# Fitting a minibinder to a BetI-type repressor domain

How can a small protein cover a hydrophobic surface while also accommodating the charged side chains around it? This site poses that problem on a BetI-type transcriptional repressor C-terminal domain-containing protein from Mycobacteroides chelonae, where mostly helical segments present leucines and phenylalanines alongside acidic and basic residues. The starting minibinder has 75 residues and meets the target with two helices. All structures and binding outcomes here are computed predictions, not measurements.

Target sequence: MNGNYWVSLVDQDRDSVLLFFEFCLNAARGTIARTEVAQELDMTRKSIATLLLRAGARLNQPLHAPPDELASVILALCSGYDLQQLVEPQSISPDVFISTLARFVERI

Starting binder: PFDFSDFEDQYEFVSGLIDEADAELEGDADDEPGPERVVPRAVEAILKIYMLLALFLSGIFLEYIRRYAREARRN

Predicted complex (target, then binder):
Amino acid sequence: MNGNYWVSLVDQDRDSVLLFFEFCLNAARGTIARTEVAQELDMTRKSIATLLLRAGARLNQPLHAPPDELASVILALCSGYDLQQLVEPQSISPDVFISTLARFVERI
Amino acid sequence: PFDFSDFEDQYEFVSGLIDEADAELEGDADDEPGPERVVPRAVEAILKIYMLLALFLSGIFLEYIRRYAREARRN
Repeated sequence: MNGNYWVSLVDQDRDSVLLFFEFCLNAARGTIARTEVAQELDMTRKSIATLLLRAGARLNQPLHAPPDELASVILALCSGYDLQQLVEPQSISPDVFISTLARFVERI
Repeated sequence: PFDFSDFEDQYEFVSGLIDEADAELEGDADDEPGPERVVPRAVEAILKIYMLLALFLSGIFLEYIRRYAREARRN
């Protein structure tokens, strides 16, 4: 991140975000690498879940839901933000997105 | 088909990002951790983990497209 603000991946590398979604859609259709892409998504979800458990421990907060489900919601927020930014670059401000993630993490 | 041989390496890299977040929180021991310190660090780590996923998969798919395009021209 540069300075005190976040720059989205779409703004940094639009083509990579496009390829990411194209690969996920091809995997979802079953045309290529479905099991392997699902494994990468699962590993990412588990990594975020581990992070949430550690953050919760630092805050002395028991998580209000299973950590892998919380991680799935976070992953959905990140990917959904990127998808909207691909199509409509100013649909959601970066500041609102970051503050929403922060509030979500605050209440785990 | 696709080269996913890097699962173990990717997992270790992501684990390293989580460990960095933990170490930074422990290294600053003047105050007990609170939301004002833990939350921004966690958000930063989350965004890095997501960006790694997107960049890793995009790179693999790009190589697939390049290989397929070369082979299709040989028809």

Mutations always refer to the binder, and each design is built from and compared with the running best.

## 1. L55Y/F61W/Y64W

On the binder's second helix, Leu55 grazes target Leu9, Asp13 and Ser16, Phe61 packs against target Leu19, Glu22, Phe23 and Ile32, and Tyr64 also meets Ile32.

The design ranks about the same, so the start remains the running best. Tyr55 sits more firmly on the same neighbours, Trp61 hydrogen-bonds to target Glu22 and trades Ile32 for Asn26, and Trp64 keeps Ile32. Larger rings seem to fit without net benefit.

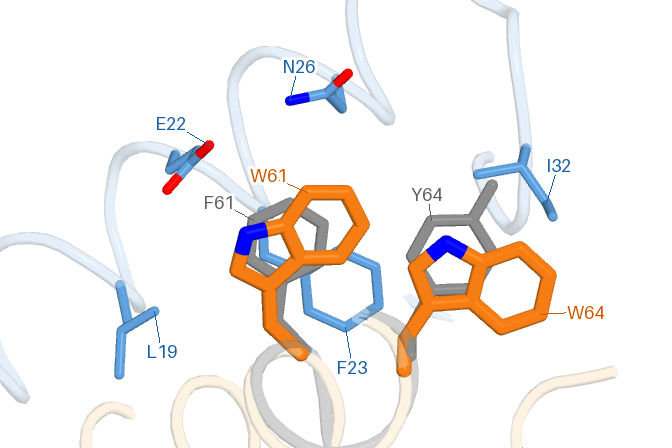
F61W and Y64W near target Leu19, Glu22, Phe23 and Ile32, with old side chains gray, new ones orange and target residues blue. These views use one predicted model apiece and draw its polar contacts as dashes; the text goes by what most predictions agree on, which may be fewer bonds.

## 2. I49V/S58A/Y64L

Binder Ile49 rests on target Ser47 and Ile48, Ser58 on target Ser16 and Leu19, and Tyr64 on target Ile32.

The ranking is essentially unchanged, and nothing is kept. Val49 loosens its contact, Ala58 holds the same partners, and Leu64 adds target Phe23. These positions appear to tolerate smaller nonpolar residues.

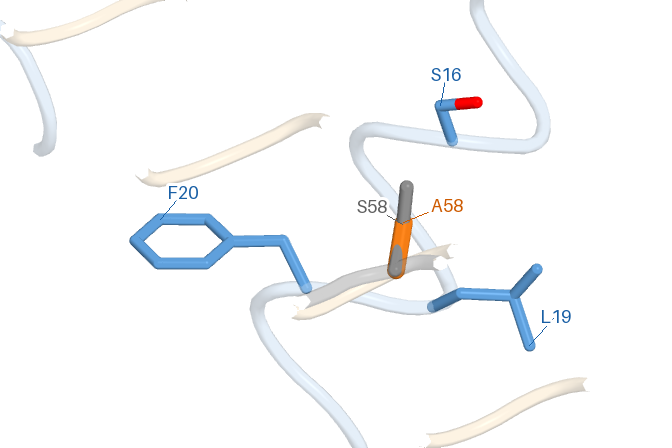
S58A beside target Ser16, Leu19 and Phe20.

## 3. D19E/A42N/F61L

Asp19, on the binder's first helix, barely reaches target Arg54. Ala42, on the second, lies close to target Leu51, Ala55 and Val105, while Phe61 covers the patch around target Phe23.

This design ranks far worse, has no reliable pose and is dropped. An amide among nonpolar residues or the loss of the aromatic ring could be responsible.

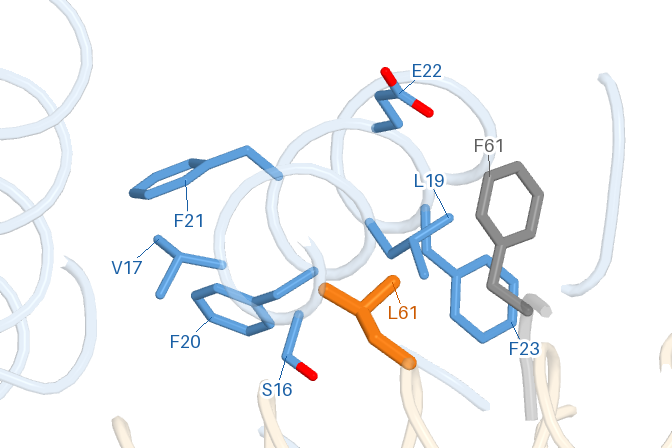
F61L, laid onto the earlier pose, near target Leu19, Glu22 and Phe23.

## 4. L25F/I60K/F61Y

Leu25, on the first helix, touches only target Arg58. Binder Ile60 and Phe61 share target Phe23.

The combination ranks better and becomes the running best. Phe25 spreads over target Leu51, Arg54, Ala55 and Arg58. Lys60 keeps Phe23 and forms a salt bridge with target Glu36, while Tyr61 preserves the ring's packing and hydrogen-bonds to target Asn26. Wider coverage and matched polar groups plausibly help, though their shares cannot be separated.

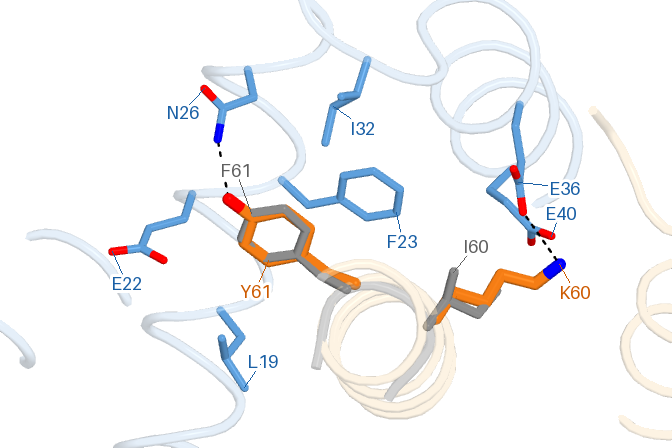
F61Y and I60K near target Phe23, Asn26 and Glu36.

## 5. D19N/D22P/L55V

In the running best, binder Asp19 pairs with target Arg54, Asp22 with both Arg54 and Arg58, and Leu55 touches target Leu9.

The result ranks worse and is set aside. Asn19 shifts to target Met43, Pro22 lies against target Ser47, Thr50 and Arg54, and Val55 has no stable partner. Removing the charges that face the arginines is a likely cost, and proline may also strain the helix.

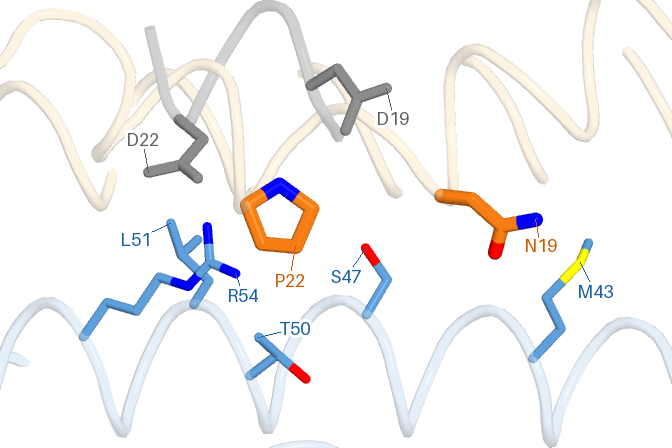
D22P and D19N near target Met43, Thr50 and Arg54, with the old binder laid onto the new pose.

## 6. F25I/Y50M/A54S

Binder Phe25 spans target Leu51 to Arg58. Midway along the second helix, Tyr50 packs against target Phe20, Leu75, Cys78 and Ser79 and hydrogen-bonds to Asp82. Binder Ala54 also meets Phe20.

The running best stays, as this design ranks worse. Ile25 retains only Arg58, Met50 only Leu75 and Cys78, and Ser54 makes faint contact. Losing both rings and the tyrosine's hydrogen bond probably leaves the site less well filled.

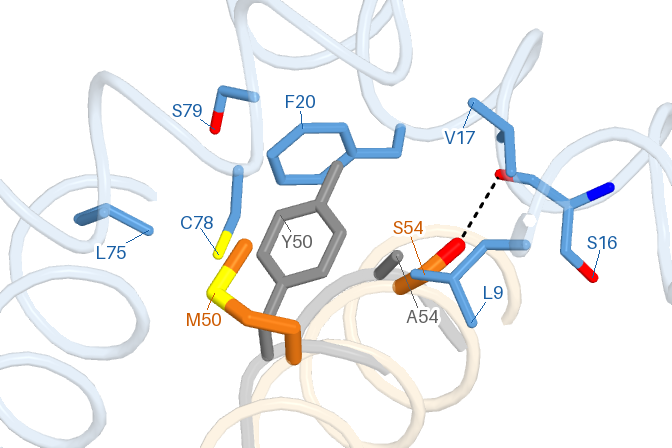
Y50M and A54S near target Phe20, Leu75 and Cys78.

## 7. F7A/Q10K/L55R

Early in the first helix, Phe7 and Gln10 touch target Met43, and Gln10 hydrogen-bonds to target Glu40. Binder Leu55 rests on target Leu9.

This set ranks better and is carried forward as the running best. Lys10 forms a salt bridge with Glu40, and Arg55 with target Asp13, while Ala7 only brushes Glu40. Binder Ser58 gains a hydrogen bond to target Ser16. Charge pairing may outweigh the lost packing.

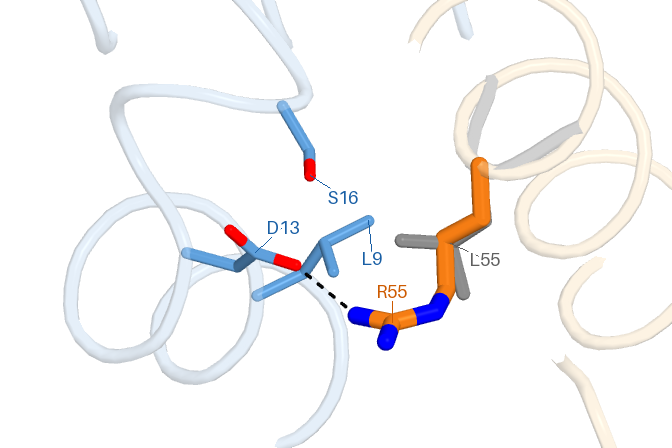
L55R near target Leu9, Asp13 and Ser16.

## 8. F25L/V43N/L47I

Binder Phe25 covers the patch around target Ala55. On the second helix, Val43 meets target Leu101 and Ala102, and Leu47 meets target Trp6, Phe97 and Leu101.

The design ranks far worse and is discarded, with no dependable pose. Leucine at 25 was compatible with a pose in the start, so suspicion falls on polar Asn43 or beta-branched Ile47 facing a hydrophobic surface.

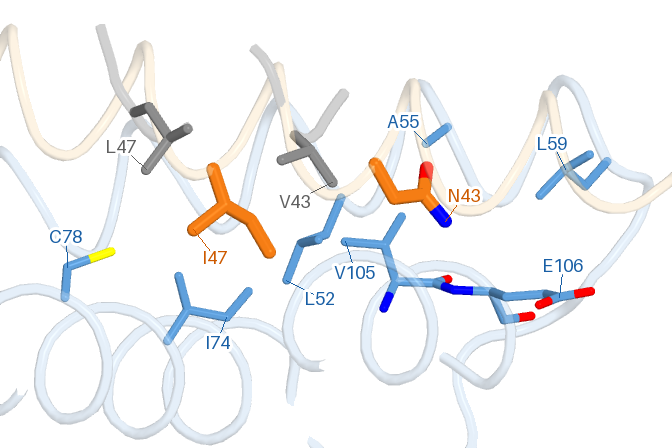
L47I and V43N, laid onto the earlier pose, with target Ile74, Cys78 and Val105.

## 9. E26Q/A45W/Y64H

Binder Glu26 forms a salt bridge with target Arg58, Ala45 touches target Leu51, and Tyr64 sits on target Ile32.

These mutations rank worse and are not kept. Gln26 offers Arg58 a neutral hydrogen bond, and Trp45 finds no new partner despite its bulk. His64 adds target Phe23 and a hydrogen bond to Glu36, but binder Tyr61 loses Ile32. The lost charge pair may contribute.

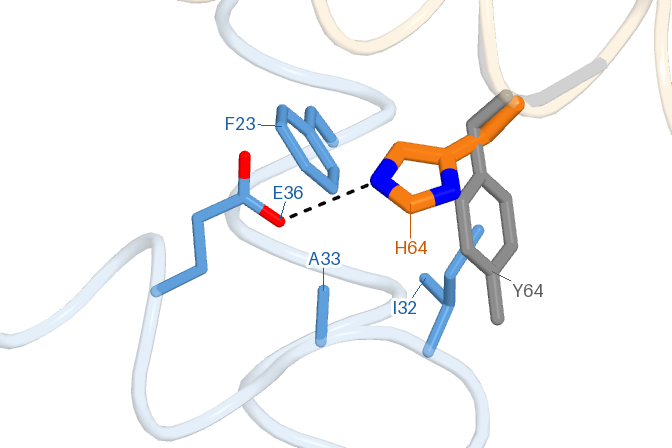
Y64H near target Phe23, Ile32 and Glu36.

## 10. F25Q/L53K/K60E

Binder Leu53 nestles among target Phe20, Glu40, Leu41 and Thr44. Phe25 lies over target Leu51 and Ala55, and Lys60 now only grazes target Phe23 and Glu36.

Ranking far worse, the design is dropped. Gln25 has no steady partner, and Glu60 brings like charge near Glu36. Lys53 pairs with Glu40 but leaves Phe20 and Leu41, while binder Lys10 loses its salt bridge. The new pairing seems a poor exchange for nonpolar packing.

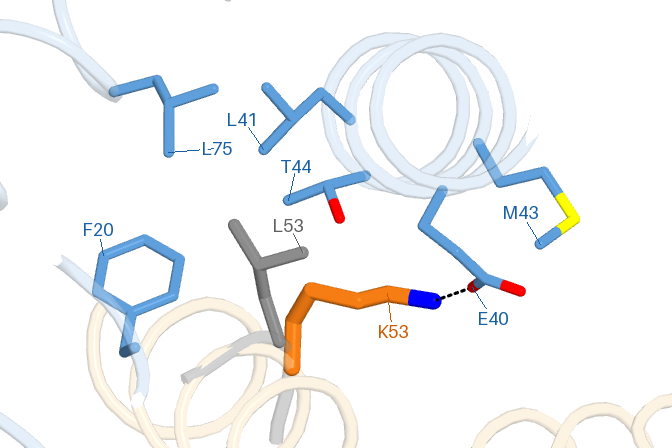
L53K among target Phe20, Glu40, Leu41 and Thr44.

## 11. Y11H/K60P/Y64H

Binder Tyr11 packs against target Met43. Late in the second helix, Lys60 lies near target Phe23 and Glu36, and Tyr64 touches target Ile32.

The design ranks worse, leaving the running best in place. None of the new residues holds a stable contact, and binder Ser58 loses target Ser16 and Leu19. Proline may disturb this stretch of helix.

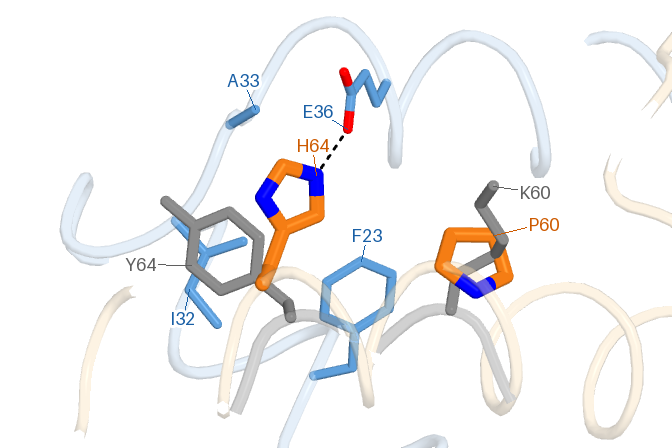
Y64H and K60P near target Phe23, Ile32 and Glu36.

## 12. E44H/L53R/R55H

Binder Glu44 barely meets target Asn2, Leu53 sits against target Phe20 and Leu41, and Arg55 pairs with target Asp13.

This combination ranks far worse and is not adopted. His44 reaches target Trp6, and His55 has a hydrogen bond to Asp13 in place of the salt bridge. Arg53 engages target Glu40 and Thr44 but, like lysine, abandons Phe20 and Leu41, again suggesting that this position needs nonpolar packing.

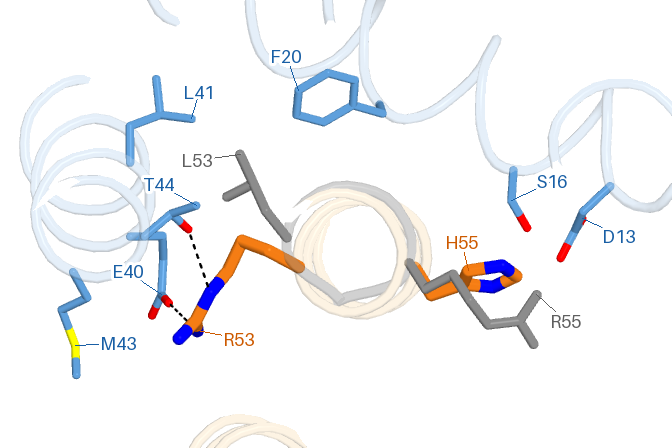
L53R and R55H with target Asp13, Phe20, Glu40 and Thr44.

## 13. I46Q/L53Y/Y61V

Binder Ile46 contacts target Leu51 and Ile74, and Leu53 occupies the space by target Leu41. Tyr61 covers target Phe23 and hydrogen-bonds to Asn26.

The design ranks far worse, yields no trustworthy pose and is set aside. Polarity at 46, crowding at 53 and the missing ring at 61 are all possible causes.

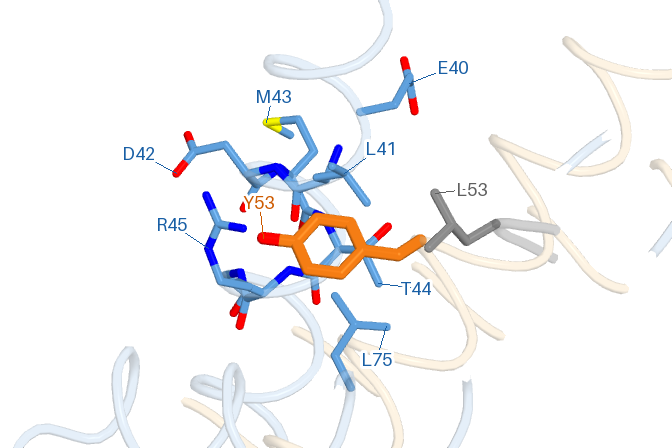
L53Y, laid onto the earlier pose, near target Glu40, Leu41 and Thr44.

## 14. D19E/V39I/A42L

Binder Asp19 pairs with target Arg54, Val39 rests on target Ala102, Val105 and Glu106, and Ala42 skims target Leu51 and Val105.

The ranking holds level, and the running best stands. Glu19 and Ile39 keep their partners, while Leu42 packs against target Leu51, Leu52, Ala55 and Val105. Binder Phe25 and Ile46 lose Leu51, perhaps cancelling the gain. D19E is tolerated here, which points toward A42N or F61L in design 3.

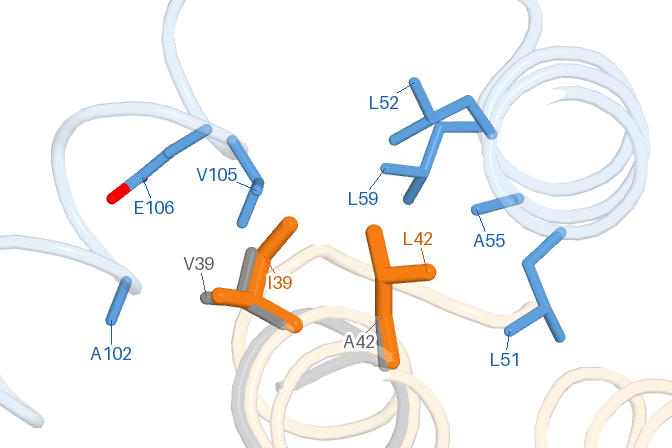
V39I and A42L near target Leu51, Ala55, Ala102 and Val105.

## 15. D19Y/A45G/L57Y

Binder Asp19 pairs with target Arg54, and Ala45 touches target Leu51. On the second helix, Leu57 fits among target Phe20, Phe23, Val37 and Glu40.

The variant ranks far worse and is dropped. Tyr19 has no lasting contact, and Gly45 scarcely reaches Leu51. Tyr57 hydrogen-bonds to the backbone of Val37, but binder Leu53 loses Glu40. The lost salt bridge, a helix loosened by glycine or altered fit at 57 could each contribute.

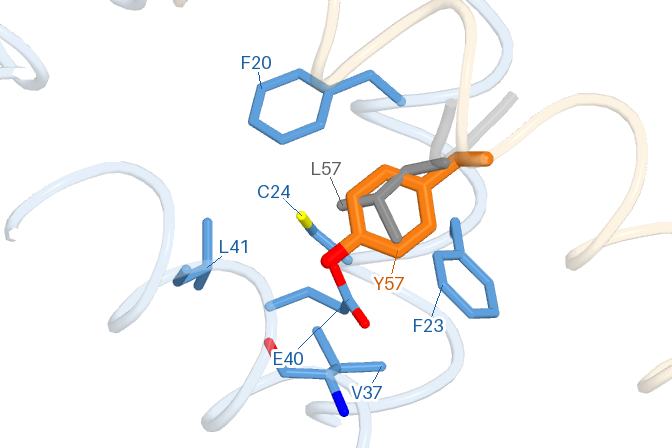
L57Y among target Phe20, Phe23, Val37 and Glu40.

## 16. I49V/M51A/A54V

Along the second helix, Ile49 touches target Ile48, Met51 target Leu9, and Ala54 target Phe20.

This design ranks worse and is not retained. Val49 makes only light contact, Ala51 keeps Leu9, and Val54 adds target Leu9, Ser16 and Val17. Binder Phe25 and Ile46 lose target Leu51. Since I49V was tolerated in design 2, the shorter residue at 51 or the bulkier one at 54 seems the likelier cause.

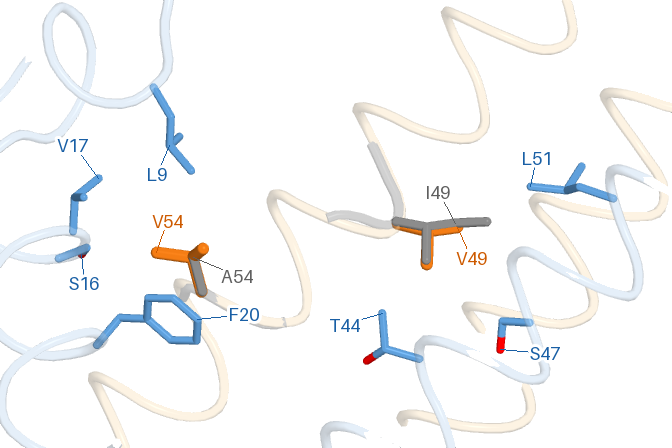
A54V and I49V near target Val17, Phe20 and Ser47.

## 17. P40I/E44L/L57M

Binder Pro40 and Glu44 barely reach target Asn2, while Leu57 lies against target Phe20, Phe23, Val37 and Glu40.

The design ranks far worse, so the running best is unchanged. Ile40 and Leu44 find no steady partners, and Met57 keeps leucine's neighbours. Binder Pro35 loses target Leu59, and binder Leu47 loses target Phe97. These modest contact changes do not explain so large a drop.

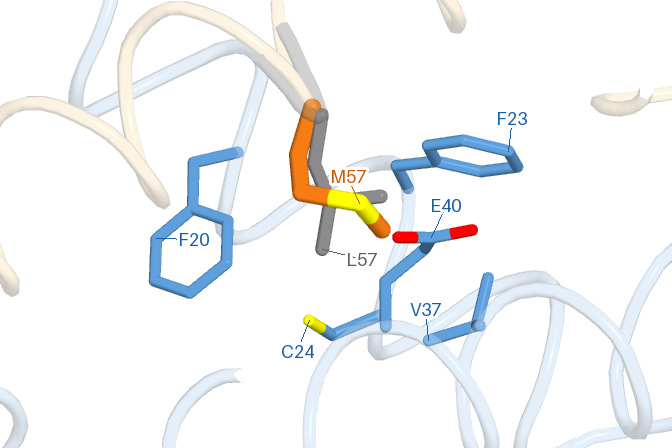
L57M among target Phe20, Phe23, Val37 and Glu40.

## 18. I49Y/Y50V/Y61V

Binder Ile49 touches target Ile48. Tyr50 packs against target Phe20, Cys78 and Ser79 and hydrogen-bonds to Asp82, while Tyr61 covers target Phe23 and bonds to Asn26.

The set ranks far worse and is discarded, with no credible pose. Valine can supply neither tyrosine's reach nor its hydroxyl, a likely cost, though added bulk at 49 may also matter.

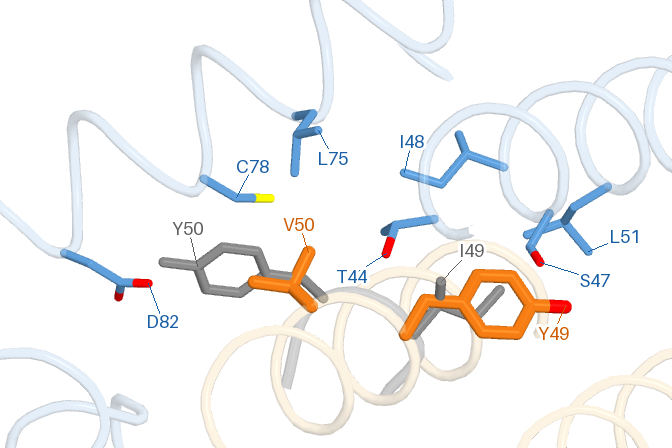
Y50V and I49Y near target Ile48, Cys78 and Asp82.

## What this target wants from a binder

Design 7 is the overall best. It carries F7A/Q10K/L25F/L55R/I60K/F61Y, ranks far better than the start and has a confidently predicted interface.

Final binder: PFDFSDAEDKYEFVSGLIDEADAEFEGDADDEPGPERVVPRAVEAILKIYMLLARFLSGKYLEYIRRYAREARRN

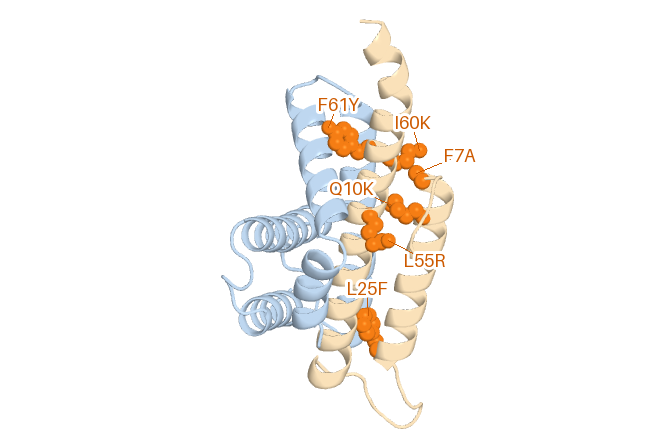
The final complex, with the target pale blue, the binder pale orange and side chains that differ from the start as orange spheres.

The predictions favor a hydrophobic face along the binder's second helix, with Val43, Ile46 and Leu47 against target Leu101, Ile74 and Trp6, and Leu53, a small Ala54 and Leu57 around target Phe20. They favor rings at three binder positions: Phe25 over target Leu51 and Ala55, Tyr50 reaching target Asp82, and an aromatic at 61 over target Phe23, with tyrosine also bonding to Asn26.

Around this core, they favor complementary charge. Acidic binder residues at 19, 22 and 26 face target Arg54 and Arg58, while Lys10 and Arg55 meet target Glu40 and Asp13. The salt bridge from binder Lys60 does not persist, so its value is less certain.

The predictions disfavor charge at binder position 53, amides at 42, 43 or 46, small aliphatic replacements for the tyrosines at 50 and 61, and proline at 22 or 60. Extra contacts alone do not ensure a better rank. Because every design changes several residues together, these preferences remain inferences from combinations.